Target sequence, a ribonucleotide reductase from unclassified Caudoviricetes: MTRSRLPERRPSIWFNTEWQGHEFAVTVGVDPASGAPLEVFANAKRGAMHSTIADAAVVISVALQHGATIPELRRSLLLELTFDGTEVPASPIGAILKAVEEGLARLATGEAI

Starting binder sequence, an 88-residue minibinder: QLPYNIMIKLQKDGTVSLGVAEPSEKPFEPPSKVEIKKTISAKRFIELIAKELGVDEDEVRIMLANLDEGNRDLSRALENVAEKIIKQ

Predicted starting complex, target first:
């Protein structure tokens, strides 16, 4: 599969999120040719995990540009339980992918968080 | 075509901030110099997208929830509506 590159001009959707106490911004670039997200950036507000979170986003972007889909990428990622029994991502890659899905859902519903 | 990226920021309070950014010249770098131009409610944004596409708001919500599958009409409408609001 050849890599799909996003054109210079593209719409981007941007929101803030949090995982394991790490606050970060997620930016999703949409490919106008396919109408699908083909790039993801993540930028931590604090530096403790910023490189790990940013590199996870690069890996996700490369995968998307080689034909992977967000559900496909999420399928086998590790989860962990919180005190209330809720499953949450156990990794930065899972956290970013969940944040993308939640951000799109928030836009679709127009709900405050 | 515009010489900048359209940026759509989802705020925690249920509003959407619309702006522009310079495209990155380097691979895997986010757009830079983001300038927010207008802020409107997400509900109003959805209404305008529905009008642009000629569909109802519930259909727009379904299209947005499935954006990860790709939708060229939705992607174009997101950009066009945001651009129109910015230029007002």
């Amino acid at each position: 599969m050849t890599r799909s590159r996003l054109p210079e001009r593209r719409p981007s959707i941007w929101f803030n999120t949090e995982w394991q106490g790490h606050e970060f911004a997620v930016t999703v670039g949409v490919d106008p040719a396919s109408g699908a997200p083909l790039e993801v950036f993540a930028n931590a507000k604090r530096g403790a995990m910023h490189s790990t979170i940013a590199d996870a986003a690069v890996v996700i972007s490369v995968a998307l540009q080689h034909g992977a889909t967000i559900p496909e990428l999420r399928r086998s990622l590790l989860l962990e339980l919180t005190f209330d029994g809720t499953e949450v991502p156990a990794s930065p890659i899972g956290a970013i992918l969940k944040a993308v899905e939640e951000g799109l859902a928030r836009l679709a519903t127009g709900e405050a968080i | 075509q515009l010489p900048y990226n359209i940026m759509i920021k989802l705020q925690k309070d249920g509003t959407v901030s619309l702006g522009v950014a310079e495209p990155s010249e380097k691979p895997f770098e986010p757009p830079s110099k983001v300038e927010i131009k207008k802020t409107i409610s997400a509900k109003r944004f959805i209404e305008l997208i529905a009008k642009e596409l000629g569909v109802d708001e519930d259909e727009v919500r379904i299209m947005l929830a499935n954006l990860d599958e790709g939708n060229r009409d939705l992607s174009r409408a997101l950009e066009n509506v945001a651009e129109k609001i910015i230029k007002q």

At the site, the binder's first strand pairs with the target strand from Ser12 to Trp14. A binder loop lies across the target's Phe41, Val58 and Val62, and the binder's second helix rests against the target's Leu104, Leu107 and Ala108. All structures and outcomes here are computed predictions, untested by experiment.

Each mutant is compared with the parent, the best design so far.

Q: Which way does binding move on mutating the binder's serine 24 to proline?

A: It is predicted to stay flat, so the parent is kept. Serine at this loop position has no lasting contact with the target. Proline rests against the target's Arg10, which apparently adds little.

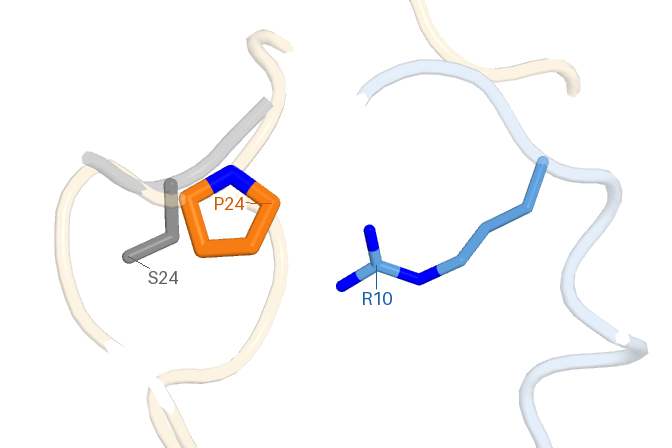
Serine 24 (gray) to proline (orange), with the target's Arg10 (blue). Each close-up shows one of several predicted models, with close polar atoms joined by dashes; only those that persist from model to model count as bonds in the text.

Q: How would leucine 64 to isoleucine change the interaction?

A: It is predicted to strengthen it, and this mutant becomes the parent. Both side chains reach from the second helix to the target's Leu107 and Ala108. Isoleucine branches nearer the backbone and may fit more snugly, but the unchanged contacts do not explain the gain.

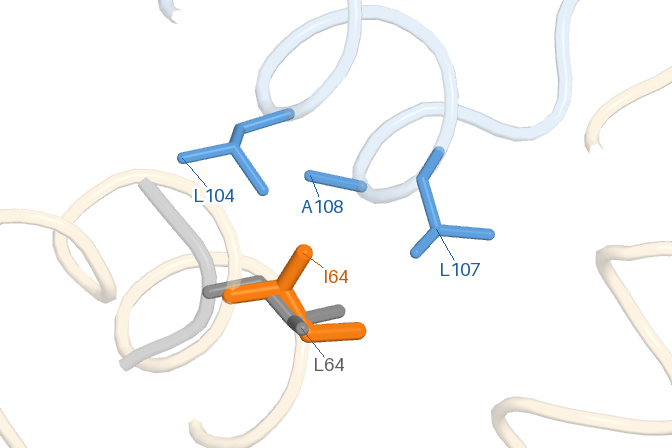
Leucine 64 to isoleucine, with the target's Leu104, Leu107 and Ala108.

Q: Does proline 27 to glutamate damage the interface?

A: No, predicted binding benefits, and the mutation is carried forward. The loop proline has no consistent partner, whereas glutamate forms salt bridges with the target's Arg3 and Arg5. Matching that positive patch probably outweighs the loss of the bridge from binder Glu83 to target Arg9.

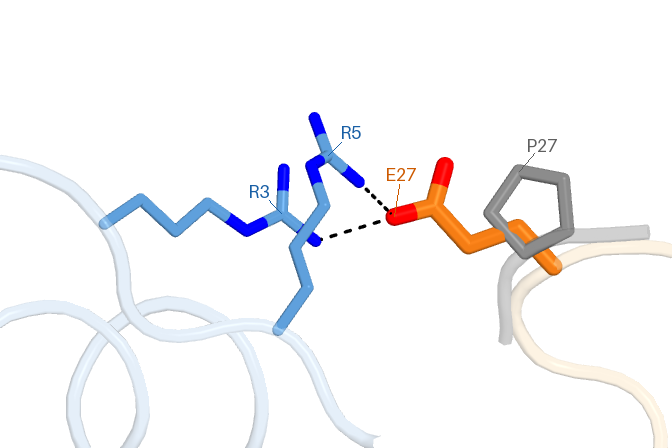
Proline 27 to glutamate, with the target's Arg3 and Arg5.

Q: Is the glycine 70 to methionine mutant a better binder than the parent?

A: No, it is predicted to be poorer and is dropped. Both residues only graze the target around Ser34 and Gly35, and the binder's neighbouring Asn71 loses its backbone hydrogen bond to Gly35. Glycine may allow a loop shape that methionine disfavors.

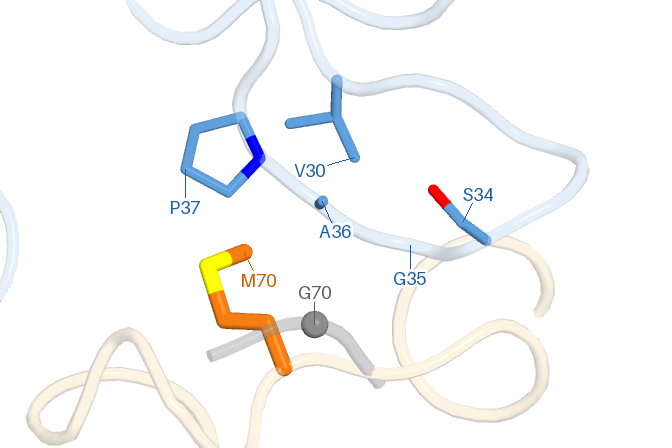
Glycine 70 to methionine, with the target's Val30, Ser34, Gly35 and Pro37.

Q: What is the expected affinity change for leucine 67 to phenylalanine?

A: A predicted decrease, so leucine stays. From the second helix, leucine touches the target's Leu104, and phenylalanine also reaches Ile13 and Val30. Elsewhere, binder Leu2 loses a hydrogen bond to target Arg9, so accommodating the ring may shift the binder.

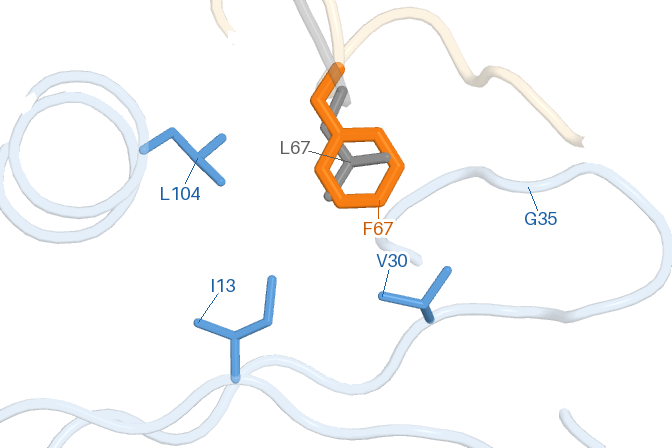
Leucine 67 to phenylalanine, with the target's Ile13, Val30 and Leu104.

Q: Which direction does binding take with serine 75 to aspartate?

A: Sharply downward in the prediction, so serine stays. This third-helix serine only brushes the target, while aspartate presses against its Pro11 and Val30. Burying a charge against nonpolar side chains is probably costly.

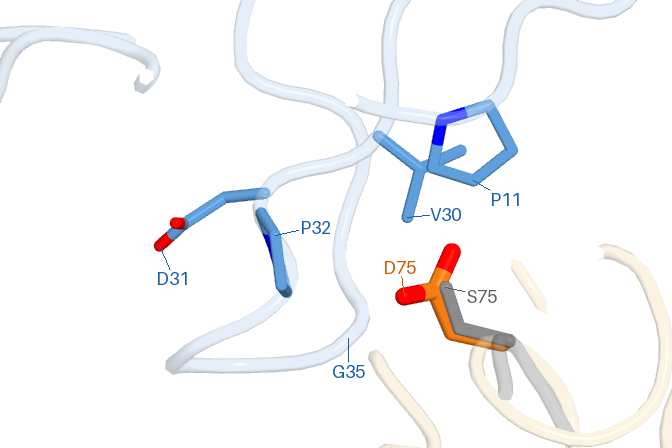
Serine 75 to aspartate, with the target's Pro11, Val30 and Gly35.

Q: How would isoleucine 64 to glutamate alter the interaction?

A: It is predicted to weaken it greatly, so isoleucine remains. Glutamate still meets the target's Leu107 and Ala108 and adds a hydrogen bond to the Ala108 backbone, but binder Arg61 loses its own bond there. This hydrophobic patch seems poorly suited to a carboxylate.

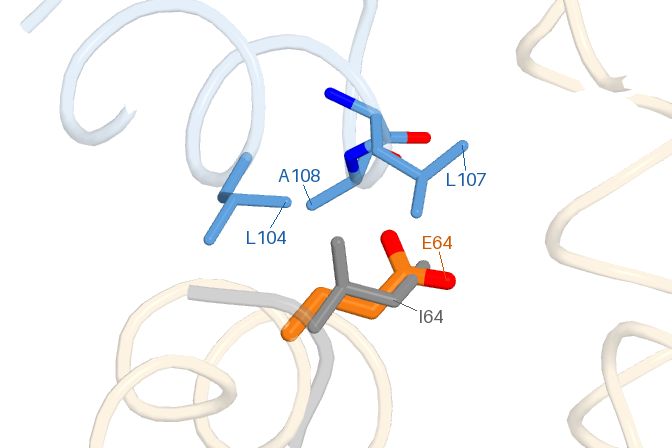
Isoleucine 64 to glutamate, with the target's Leu104, Leu107 and Ala108.

Q: Does aspartate 68 to proline harm the interface?

A: Yes, modelled binding suffers, and the parent stands. Aspartate sits near the target's like-charged Glu101, while proline removes that repulsion and touches the target's Ile70 and Leu104. Those changes look favorable, so the cost may come from proline straining the second helix.

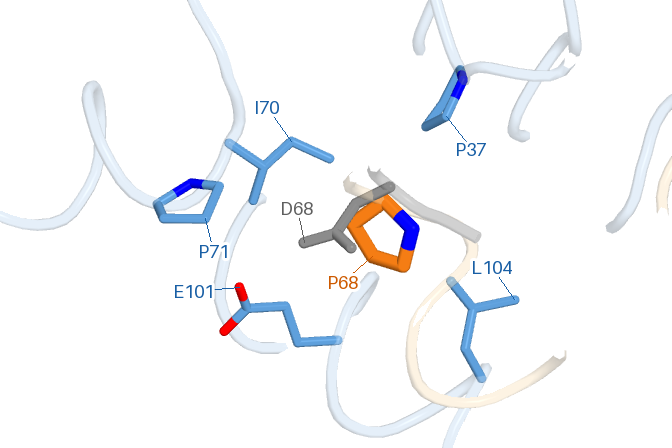
Aspartate 68 to proline, with the target's Ile70, Glu101 and Leu104.

Q: Does the leucine 67 to asparagine mutant bind better than the parent?

A: No, it is predicted to be far poorer and is discarded. Leucine's contact with target Leu104 gives way to a hydrogen bond with the backbone of target Gly35, which binder Asn71 no longer holds. Given the phenylalanine result, the position seems to favor a medium-sized hydrophobic residue.

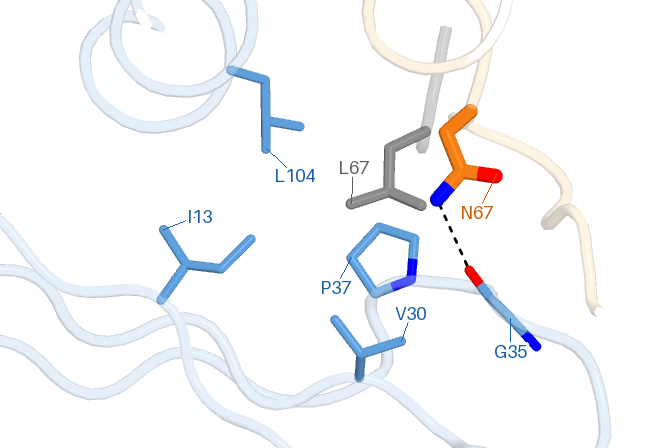
Leucine 67 to asparagine, with the target's Gly35 and Leu104.

Q: What affinity change is expected for alanine 42 to tyrosine?

A: A large predicted decrease, so alanine stays. This first-helix alanine sits against target Gly110. Tyrosine adds packing and hydrogen bonds to the target backbone at Leu107 and Ala108, while binder Arg61 loses its bond to Ala108. The ring probably crowds the end of the target helix.

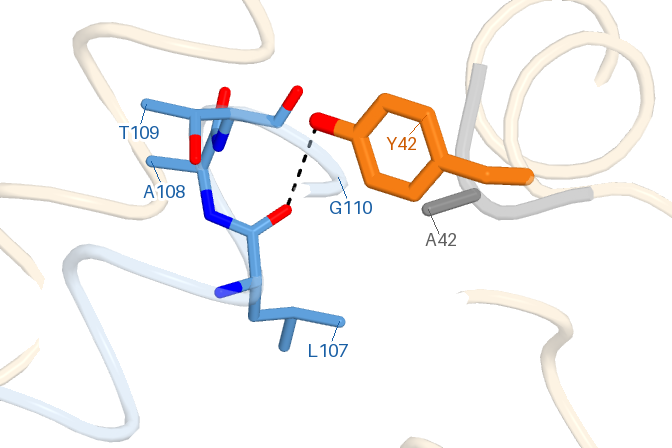
Alanine 42 to tyrosine, with the target's Leu107 through Gly110.

Q: Which way does glycine 14 to asparagine move binding?

A: Downward, as modelled, so glycine is retained. This second-strand glycine skims the target's tail, whereas asparagine hydrogen-bonds to target Arg106 and the Glu111 backbone. Binder Lys12 loses its backbone pairing with target Ile113, suggesting that the new side chain displaces the tail.

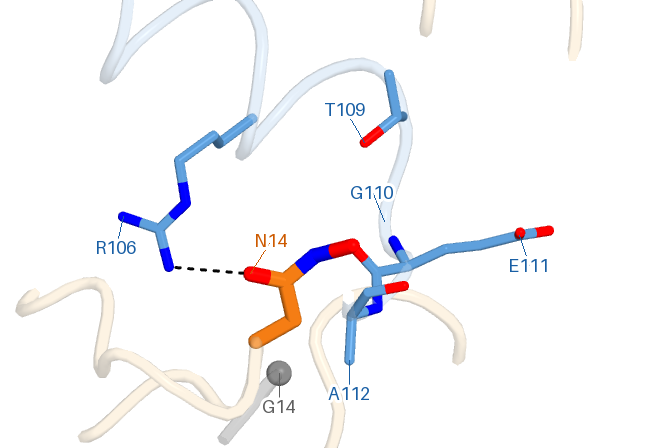
Glycine 14 to asparagine, with the target's Arg106, Glu111 and Ala112.

Q: What would glutamate 29 to tyrosine do to the interaction?

A: It is predicted to weaken it, and the parent is unchanged. The loop glutamate lightly touches target Phe41, and tyrosine finds no stable partner. So small a contact change does not explain the loss.

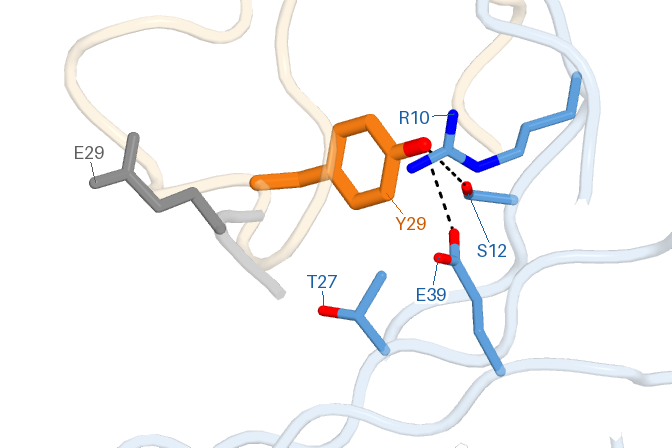
Glutamate 29 to tyrosine, the old binder overlaid on the new pose, with the target's Arg10, Ser12, Thr27 and Glu39.

Q: Does serine 24 to methionine damage the interface?

A: No, computed binding improves, making this the new parent. Serine scarcely reaches target Glu8, while methionine forms a backbone hydrogen bond with it and lies against the target's Arg10 and Phe41. Proline also touches Arg10 without benefit, so the gain plausibly comes from Phe41 or the backbone bond.

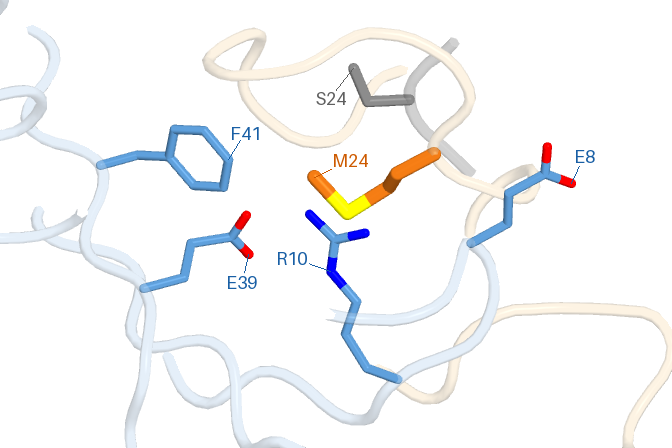
Serine 24 to methionine, with the target's Glu8, Arg10 and Phe41.

Q: Is the arginine 61 to lysine mutant a better binder than the parent?

A: No, it is expected to be poorer, so arginine stays. Both residues touch target Ala108 from the second helix, but only arginine hydrogen-bonds to its backbone. Binder Lys43 also loses its salt bridge to target Glu111. Since the charge is conserved, arginine's reach and guanidinium group probably matter.

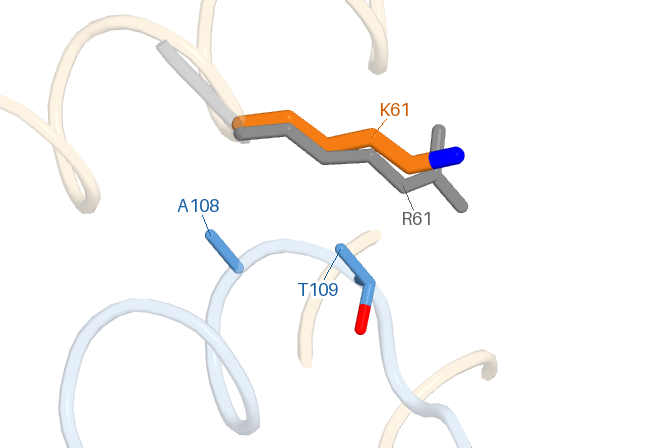
Arginine 61 to lysine, with the target's Ala108 and Thr109.

Q: What is the expected affinity change for glutamate 27 to arginine?

A: A predicted decrease, so glutamate remains. The salt bridges to the target's Arg3 and Arg5 vanish, and a positive charge now sits beside Arg5. A new hydrogen bond to the backbone of target Leu6 apparently cannot compensate.

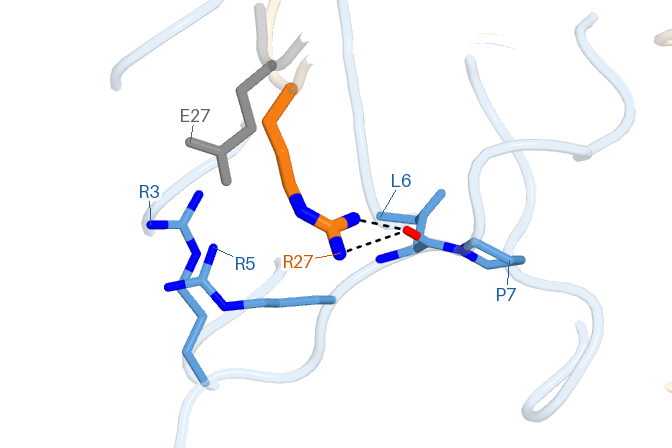
Glutamate 27 to arginine, with the target's Arg3, Arg5 and Leu6.

Q: Which direction does binding move with glutamate 25 to arginine?

A: It is predicted to stay about level, and the parent is kept. At this loop position, repulsion from target Glu8 becomes a salt bridge. The bridge from binder Lys43 to target Glu111 is lost, which may cancel the benefit.

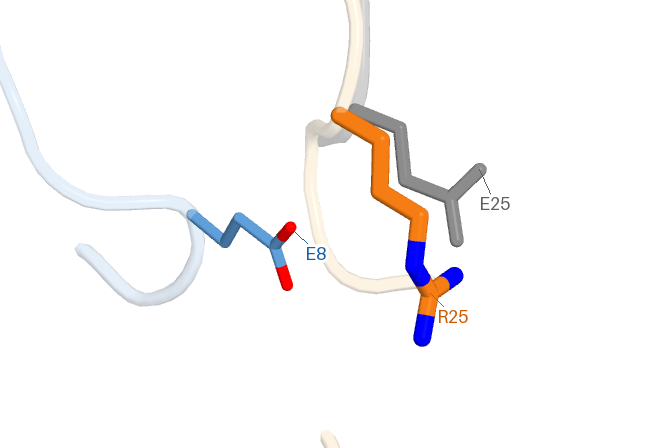
Glutamate 25 to arginine, with the target's Glu8.

The best design overall combines leucine 64 to isoleucine, proline 27 to glutamate and serine 24 to methionine, and is predicted to bind far better than the start, with a confidently modelled interface.

Its sequence: QLPYNIMIKLQKDGTVSLGVAEPMEKEFEPPSKVEIKKTISAKRFIELIAKELGVDEDEVRIMIANLDEGNRDLSRALENVAEKIIKQ

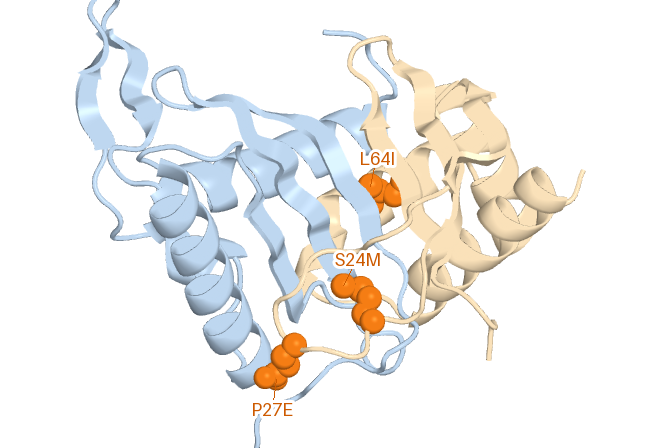
The final complex, with the target pale blue, the binder pale orange and the mutated side chains as orange spheres.

Against this target, the predictions favor a binder whose Ile6, Ile8 and Leu10 pair through their backbones with the target strand at Ser12 and Trp14. In the binder's loop, they favor an acidic residue at 27 facing target Arg3 and Arg5, and methionine at 24 reaching target Arg10 and Phe41. Against the target helix bearing Leu104, Leu107 and Ala108, they favor medium-sized hydrophobic side chains, isoleucine at 64 and leucine at 67, with arginine at 61 bonding to the backbone.

They also favor keeping binder positions 14, 42 and 70 small, and avoiding negative charge at 64 and 75, positive charge at 27 and proline at 68. Added contacts often fail to improve predicted binding when existing hydrogen bonds to the target's backbone are lost.